# Fitting a minibinder to the cysteine site of a peroxiredoxin

One cysteine defines a peroxiredoxin, reacting with peroxides on the enzyme's behalf. Our target is a peroxiredoxin from Pseudomonadota, and a 79-residue minibinder is designed against the surface around that cysteine. All structures and binding changes here come from computation, and none is measured.

Target sequence: KKPMDFSLQQALKKGPVVLYFFPAAFTKGCTLEAHDFAEATDQFNKLGATVVGVTAGNIDQVDKFSEVECRNKFAVAADPGAKVAGEYQTQMQMNGKTLSDRTSFVIAPDGKILLSYTDRNPDAHIEKTMAAVKQYAQTHS

Starting binder: MTLEEAREEVKKRLSPEEFEAVERDYEREAAKFRARGMSERELKNLGKMHYLELIFGLPPDPDEHPEFREYLDSILDDQ

Structure prediction before any mutation:
């Protein structure tokens, strides 16, 4: 499946967005994180949230990564030059390249950031983002 | 480059204490994959990812490192 053009504004019309940045497709931590977000996507969607992944690393492989590791459960957008990551102040230098750090955002429909969580360890990102989405749903249901 | 060749290359670059830490990290990461029910193929791929990232940097650049490009190509062939 081809990479999808992502519109944050269109997704926000439907509810909160879980926008998570990861350094590169098909790397150890990013593979585990993608698996976890794929497992959790149905729950996020039931709560009204859309999950979108963004990466600047190995971007020619993003379509393959979305199919194989994300199991087509959520969209993954290529971010050439980590330009979007720069707008979200989550750029880093790694192996001579400008990439994103591992940062997950939960963004409310009005554009306010409800969570900004940076952790190179992928393990807690589902818990943190799910908690923020649940809190939003409880106060806006 | 085979998984064993990649492992031996990392071992050559490190002190015994450093390599022991690399092996503990691998075992910790493999446990995470197993806890999620990830397949034997995914565990084998984890092994390659673990050592190739240490040899070529994180993330390895497939345009500079044909071994990593070959690995990426093999993932889709195994679907």
């Amino acid at each position: 499946k081809k990479p999808m053009d992502f519109s944050l504004q269109q997704a926000l019309k439907k509810g909160p967005v879980v926008l998570y940045f990861f350094p590169a497709a098909f790397t150890k931590g990013c593979t585990l994180e993608a698996h976890d977000f794929a497992e959790a996507t149905d729950q996020f969607n039931k709560l009204g949230a859309t999950v979108v992944g963004v990466t600047a690393g190995n971007i020619d492989q993003v379509d393959k990564f979305s199919e194989v590791e994300c199991r087509n459960k959520f969209a993954v957008a290529a971010d050439p030059g980590a330009k979007v990551a720069g707008e979200y102040q989550t750029q880093m230098q790694m192996n001579g390249k400008t990439l994103s750090d591992r940062t997950s955002f939960v963004i409310a429909p009005d554009g306010k950031i409800l969570l900004s969580y940076t952790d190179r360890n992928p393990d807690a990102h589902i818990e943190k983002t799910m908690a923020a989405v649940k809190q939003y749903a409880q106060t806006h249901s | 480059m085979t998984l064993e060749e990649a492992r031996e290359e990392v071992k050559k670059r490190l002190s015994p204490e450093e390599f022991e830490a690399v092996e503990r990290d691998y075992e910790r990461e493999a446990a995470k994959f197993r806890a999620r029910g990830m397949s034997e193929r995914e565990l084998k791929n984890l092994g390659k990812m673990h050592y190739l990232e240490l040899i070529f940097g994180l993330p390895p650049d497939p345009d500079e490192h044909p071994e990593f490009r070959e690995y990426l190509d093999s993932i889709l062939d195994d679907q």

The binder's helices 2 and 3 face the target's Lys28, Leu32 and Asp36, close to Cys30. A binder loop then runs past target Thr27 and Lys97, and helix 4 lies against target Phe26. Each round makes replacements in the best design so far, which we call the reference.

## The helical face and its edges

In round 1, Phe33Tyr with Glu42Lys is thought to leave the binder better able to bind the target. In helix 2, Phe33 touches only target Leu32, whereas tyrosine also reaches His35 and hydrogen-bonds to Asp36 and Asp123. In helix 3, Glu42 sits near the like charge of target Glu69. Lysine turns that into a salt bridge and bonds to the backbone of target Val68, though it approaches the positive Arg71. Either replacement could account for the gain, and both enter the reference.

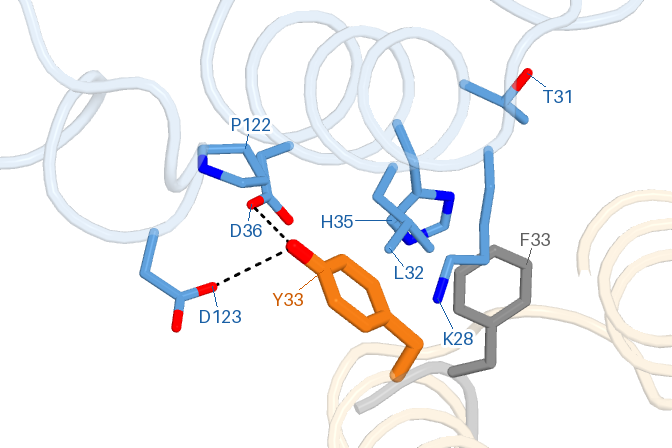
Phe33Tyr beside target Leu32, His35, Asp36 and Asp123, with the old side chain gray, the new one orange and target residues blue. Here and below, any dashes link polar atoms that lie close in one sampled model; the text goes by what most predictions agree on, which may be fewer bonds.

Round 2 makes Pro62Ala and Leu72Ala, and in silico affinity declines relative to the reference. The binder's loop position 62 only grazes target Asn58 with either residue. In helix 4, Leu72 spans target Phe26 and Gln61, while alanine reaches only Phe26. Reduced nonpolar contact is a plausible cause, although the loop may also miss its rigid proline.

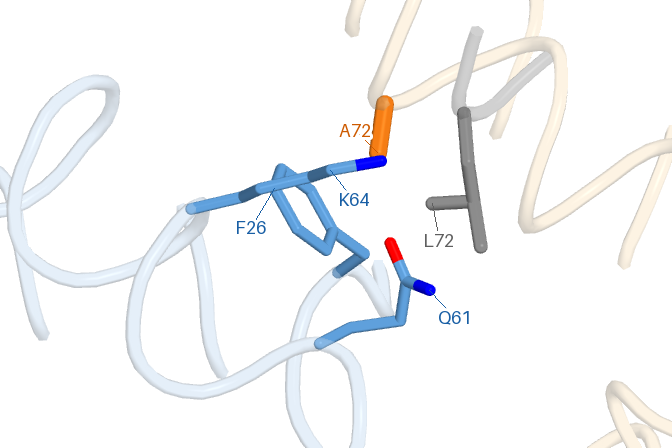
Leu72Ala near target Phe26, Gln61 and Lys64.

Round 3 combines Tyr33Ile, Met38Asn, Lys42Tyr and Met49His, and loses heavily on predicted affinity against the reference. No reliable bound arrangement emerges, so only the old contacts can guide us. The variant gives up the binder's Tyr33 hydroxyl and Lys42 charge. It also puts polar groups where Met38 covers target Leu32 and His35, and where Met49 lies against target Thr27 and Lys28. The blame cannot be divided.

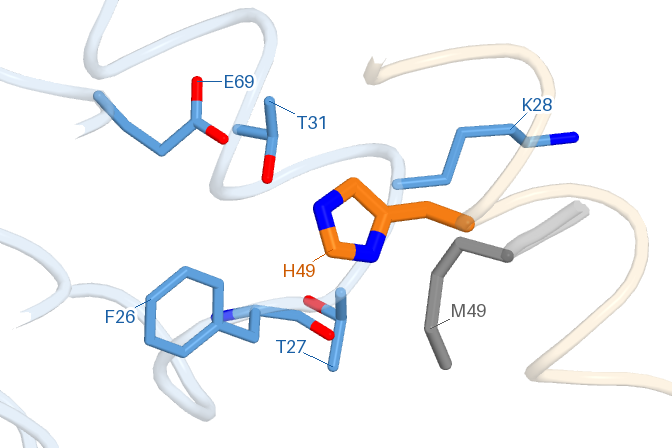
Met49His near target Phe26, Thr27, Lys28 and Thr31.

For round 4, consider Met38Asn, Phe56Lys, Asp61Val and Ile75Thr, which together tend to worsen modelled binding. The binder settles into a different pose. Its residue 38 loses steady contact, and residue 56 moves from the fringe of target Asn95 to a salt bridge with Asp36. Val61 meets target Thr27, Lys28 and Thr31 where Asp61 pairs with Lys97, and residue 75 leaves target Phe26 for Arg120. These new contacts apparently do not make up for the old interface.

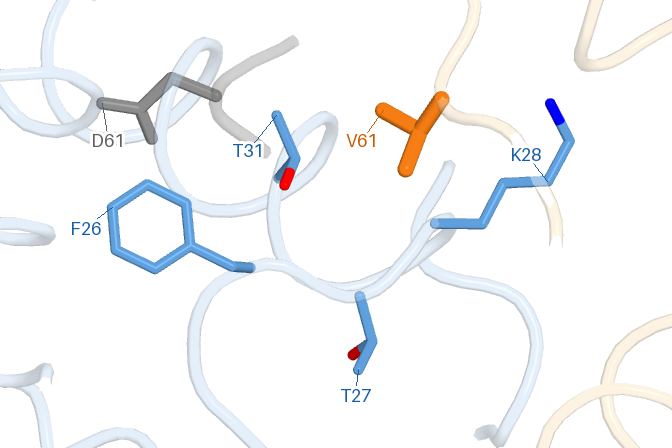
Asp61Val near target Thr27, Lys28 and Thr31, with the old binder laid onto the new pose.

Per the model, round 5's Tyr33Phe and Pro60Leu probably impair recognition of the target. Without its hydroxyl, binder residue 33 loses the hydrogen bonds to target Asp36 and Asp123 and keeps only the Leu32 contact. Loop position 60 is marginal before and after, brushing target Asn58. Together with round 1, this suggests that tyrosine suits a spot where a nonpolar patch borders acids, though neither round tests it alone.

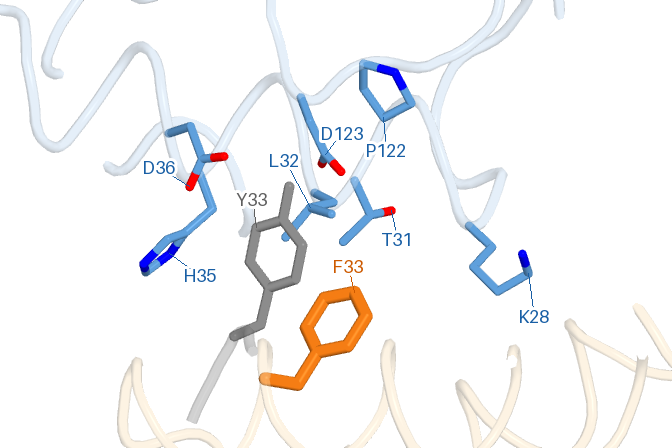
Tyr33Phe beside target Leu32, His35, Asp36 and Asp123.

## Charged and nonpolar contacts along the helices

In round 6, Lys32Leu, Arg36Leu, Met38Val and Met49Trp are expected to leave the binder far less able to bind. The model cannot place this variant with confidence. In the reference, binder Lys32 pairs with target Asp123, and Arg36 with both Asp36 and Asp123. Leucines cannot form those salt bridges, and a short valine and bulky tryptophan may fit poorly where flexible methionines lie against the target.

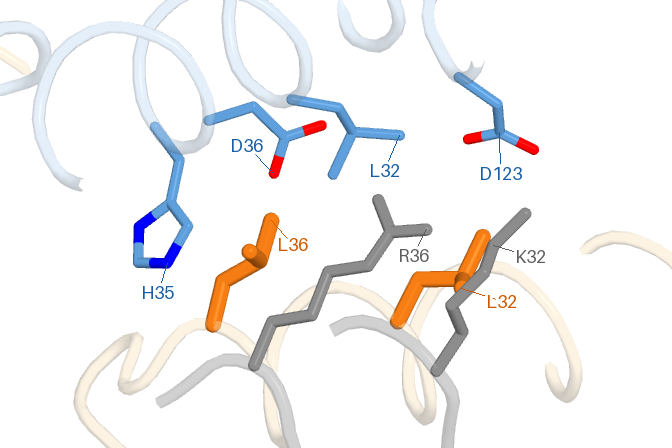
Arg36Leu and Lys32Leu near target Leu32, His35, Asp36 and Asp123, with the variant laid onto the earlier design's pose.

Round 7 brings Glu29Asp, Lys42Glu, Glu53Leu and Leu58Pro, and computed affinity falls far below the reference's. Again the docking is too uncertain to read. The variant shortens the binder acid paired with target Lys28, returns a negative charge to the position facing Glu69, and removes the side chain that hydrogen-bonds to the Lys28 backbone. Proline also displaces the loop leucine that touches target Thr27 and Met94. Any of these could contribute.

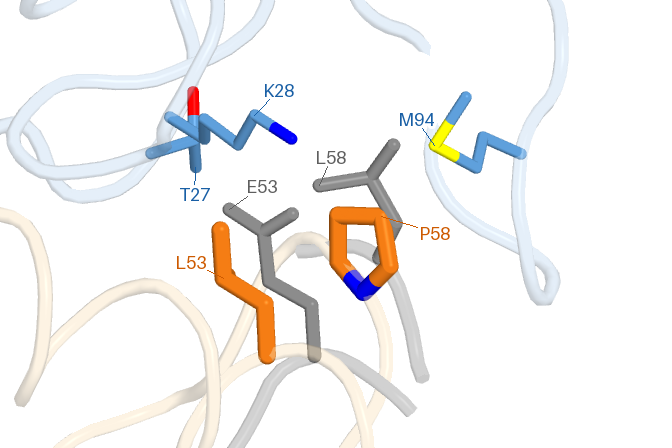
Leu58Pro and Glu53Leu near target Thr27, Lys28 and Met94.

Against the reference, round 8's Leu46Arg loses on predicted affinity. This helix 3 leucine rests against target Lys28 and Thr31. Arginine keeps Thr31 and gains a salt bridge to target Glu69, but leaves Lys28, while binder Lys42 loses its bond to the target's Val68 backbone. Since Lys42 already pairs with Glu69, another positive charge probably adds less than the leucine's nonpolar contact provides.

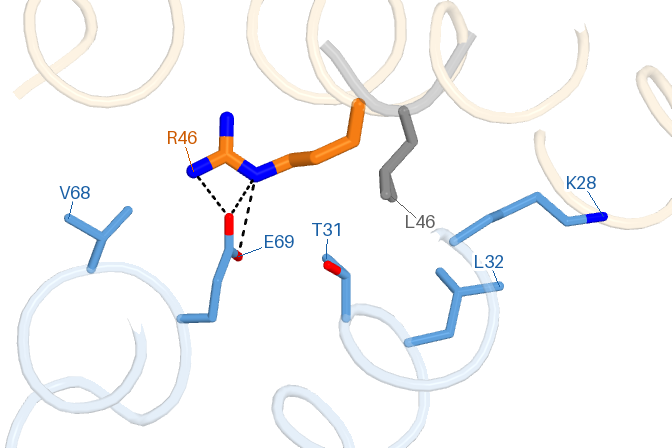
Leu46Arg among target Lys28, Thr31, Val68 and Glu69.

Consider Phe56Thr with Leu72Tyr in round 9, a pair that tends to worsen predicted binding sharply. No trustworthy complex results. Binder Phe56 hardly meets the target, only skimming Asn95, but Leu72 sits against target Phe26 and Gln61. With round 2 in mind, leucine may be about the right size there, alanine too small and tyrosine too large. Both rounds include another replacement, however.

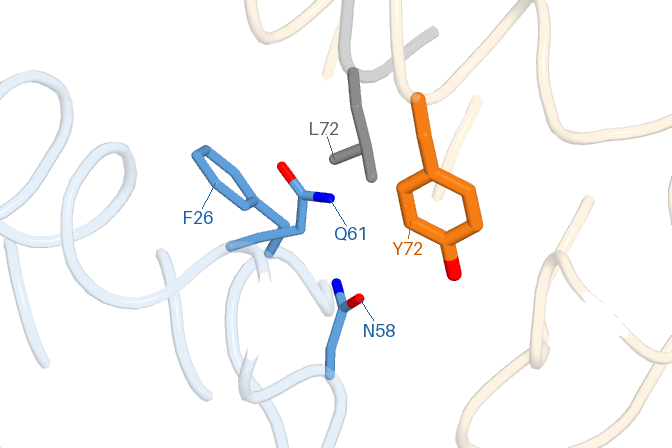
Leu72Tyr near target Phe26, Asn58 and Gln61.

## Around target Lys28 and the binder's loop

Per the model, Glu29Trp, Lys32Glu, Pro59Gln and Tyr71Gly in round 10 probably impair recognition severely. Binder Trp29 still touches target Lys28 and Leu32 but cannot form a salt bridge, and reversing the charge at position 32 ends the pairing with target Asp123. In the loop, Pro59 nestles among target Ala24, Met94 and Leu99, whereas glutamine shifts to Gly57, Asn58 and Lys97. Glycine removes a faint contact with target Phe26 and may loosen helix 4.

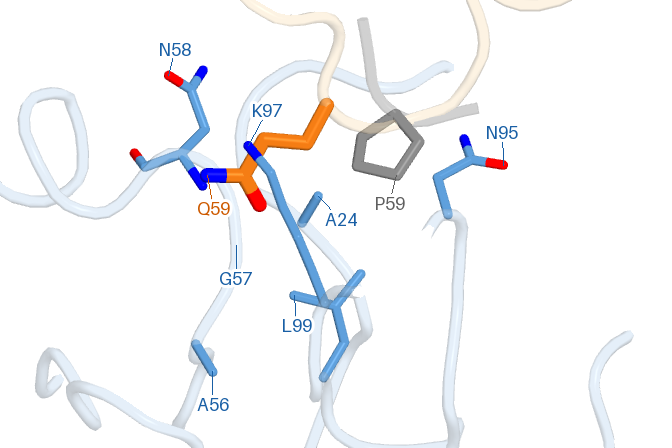
Pro59Gln among target Ala24, Gly57, Asn58, Lys97 and Leu99.

Round 11's His50Glu is thought to make the binder better able to bind. The helix 3 histidine touches target Lys28 and hydrogen-bonds to it. Glutamate stays in contact and forms a salt bridge, and a full negative charge is the likely advantage beside a lysine. Elsewhere, binder Arg36 trades target Asp123 for Glu39, and Met49 reaches target Phe26. Glu50 joins the reference.

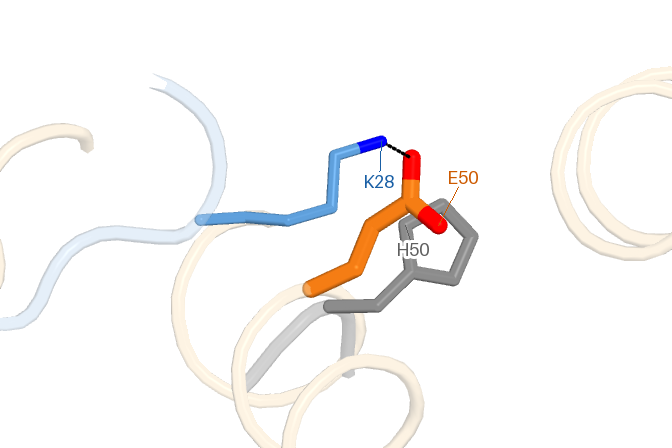
His50Glu beside target Lys28.

In silico, round 12's Glu50Asp with Leu76Pro lowers affinity relative to the reference. The shorter binder acid keeps its salt bridge to target Lys28. Leu76, however, leans on target Phe26 and Lys64, while proline barely reaches Lys64 and Val68 and may distort the end of helix 4. That makes proline the likelier cause, although binder Lys42 also loses its pairing with target Glu69.

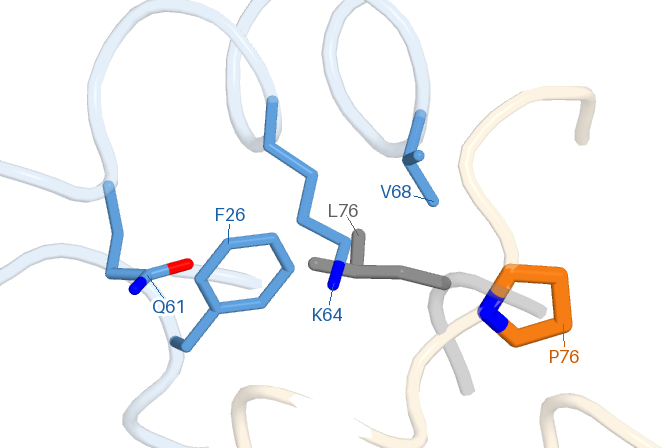
Leu76Pro near target Phe26, Lys64 and Val68.

Round 13 combines Glu27Asp, Glu29Thr, Gly47Gln and Leu58Tyr, and wins on predicted affinity against the reference. Binder positions 27 and 47 make no lasting target contact before or after. Thr29 still touches target Leu32 and removes a like charge near Asp123. Its predecessor's salt bridge to target Lys28 goes, but binder Asp25 forms one instead.

In the loop, Tyr58 keeps leucine's contacts with target Thr27 and Met94, adds Pro23, and hydrogen-bonds to Thr27 and, through the backbone, Asn95. A ring with a polar tip seems well suited to this mixed surface, though the credit belongs to the whole set. All four replacements carry forward.

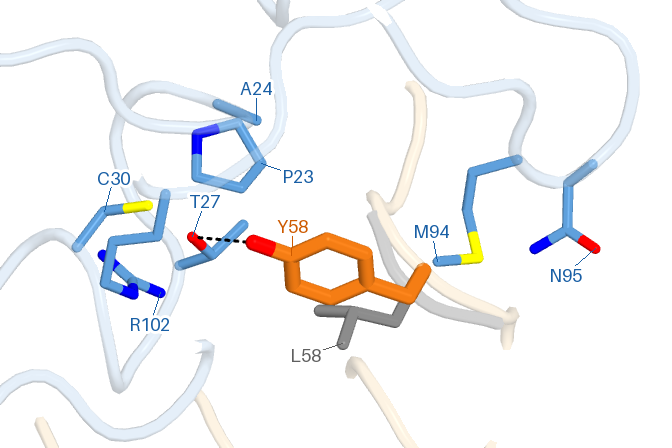
Leu58Tyr among target Pro23, Thr27, Cys30, Met94 and Asn95.

## The rim, the loop and helix 3

In round 14, consider Phe56Leu and Tyr71Phe, which together tend to improve computed binding. Neither binder position, in helices 3 and 4 respectively, holds a steady target contact with either residue. Elsewhere, binder Leu46 regains target Lys28, and Glu64 pairs with target Lys97. Direct contacts do not explain the gain, which may reflect a small shift within the binder. Both replacements enter the reference.

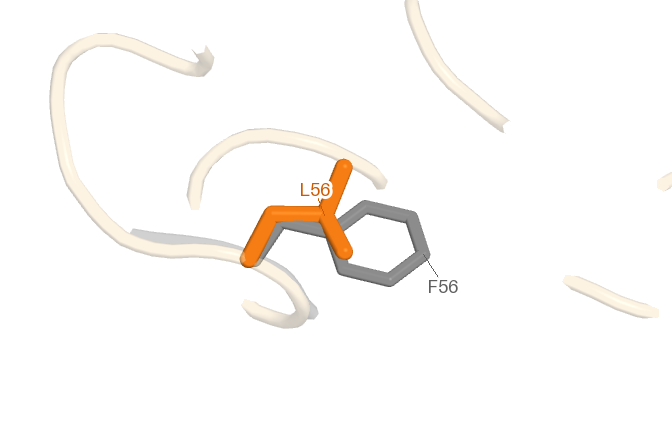
Phe56Leu, with no target residue close enough to be drawn.

Per the model, round 15's Met49Pro and Tyr58Phe probably weaken recognition a great deal. Binder Met49 stretches across target Phe26, Thr27, Lys28 and Thr31. Proline retains only glancing contact and is likely to disrupt helix 3. Phe58 still lies against target Pro23 and Thr27, but the hydrogen bonds to Thr27 and Asn95 disappear. The two costs cannot be separated.

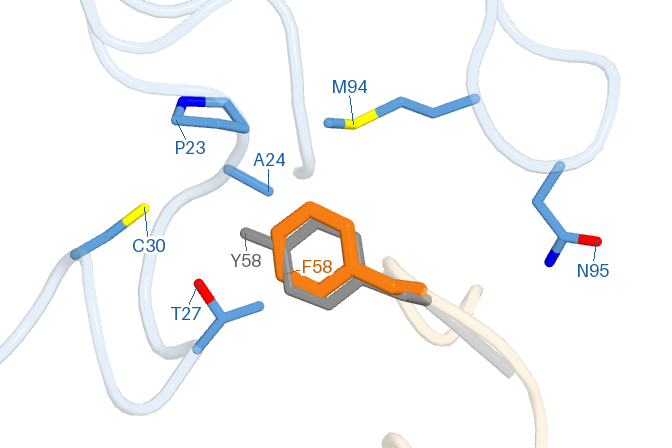
Tyr58Phe near target Pro23, Thr27, Met94 and Asn95.

In round 16, Glu50Tyr with Glu53Leu is predicted to leave the binder much less able to bind. Both new side chains touch target Lys28, yet the salt bridge from binder position 50 and the hydrogen bond from position 53 to the lysine's backbone are gone. Simply covering this lysine appears to be a poor substitute for giving it polar partners.

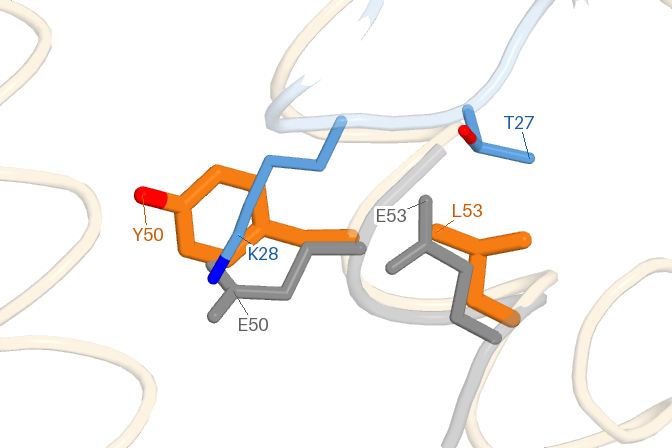
Glu53Leu and Glu50Tyr beside target Thr27 and Lys28.

Round 17 makes Pro59Ala, and in silico affinity drops steeply relative to the reference. The binder's proline fits against target Ala24, Lys97 and Leu99, while alanine offers only a backbone hydrogen bond to Lys97. Nearby, binder Pro60 loses its backbone bond to target Asn58, and Asp61 its salt bridge to target Lys97. The ring probably both fills a nonpolar niche and holds the loop in shape, which would also fit the glutamine result in round 10.

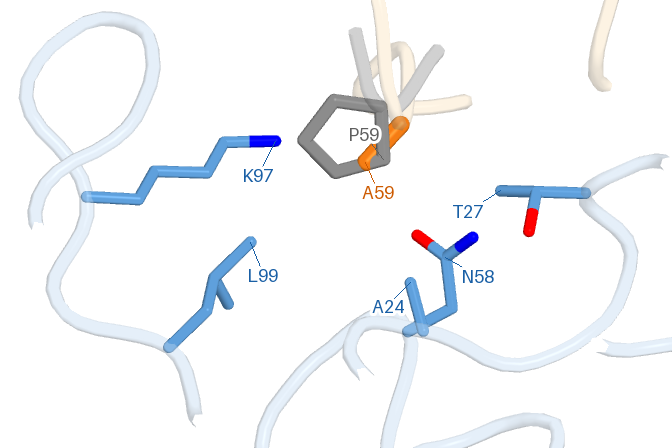
Pro59Ala among target Ala24, Asn58, Lys97 and Leu99.

## What this peroxiredoxin wants from a binder

The best design is the round 14 reference, carrying Glu27Asp, Glu29Thr, Phe33Tyr, Glu42Lys, Gly47Gln, His50Glu, Phe56Leu, Leu58Tyr and Tyr71Phe. It is predicted to bind far better than the start, with a confidently modelled interface.

Final binder: MTLEEAREEVKKRLSPEEFEAVERDYDRTAAKYRARGMSERKLKNLQKMEYLELILGYPPDPDEHPEFREFLDSILDDQ

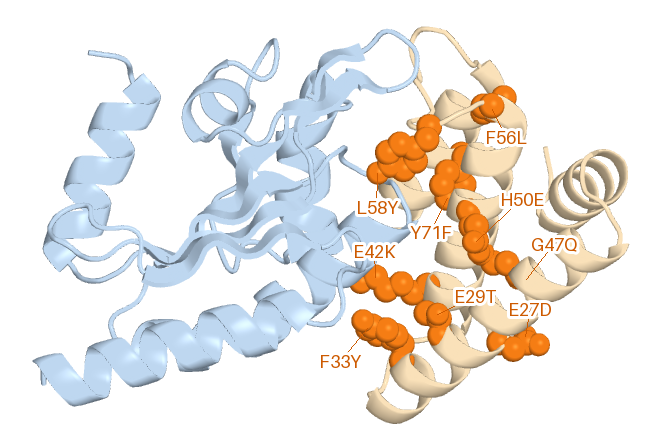
The whole final complex, with the target pale blue, the binder pale orange and side chains that differ from the start as orange spheres.

Around target Lys28, the predictions favor acids at binder positions 25 and 50, Glu53 bonding to the lysine's backbone, and nonpolar Leu46 and Met49 alongside. For the target's acids they favor positive partners: binder Lys32 for Asp123, Arg36 for Asp36 and Glu39, and Lys42 for Glu69. Tyrosines at binder positions 33 and 58 combine surface contact with hydrogen bonds to target Asp36 and Thr27.

In the binder's loop, the predictions favor proline at 59, with acids at 61 and 64 facing target Lys97. In helix 4 they favor medium-sized nonpolar residues at 72, 75 and 76, over the target's Phe26, Lys64 and Val68.

They disfavor arginine at binder position 46, prolines in the contacting helices, and nonpolar replacements for charged partners. The firmest evidence concerns positions 46, 50 and 59, each changed alone, while the rest is inferred from grouped replacements and modelled contacts.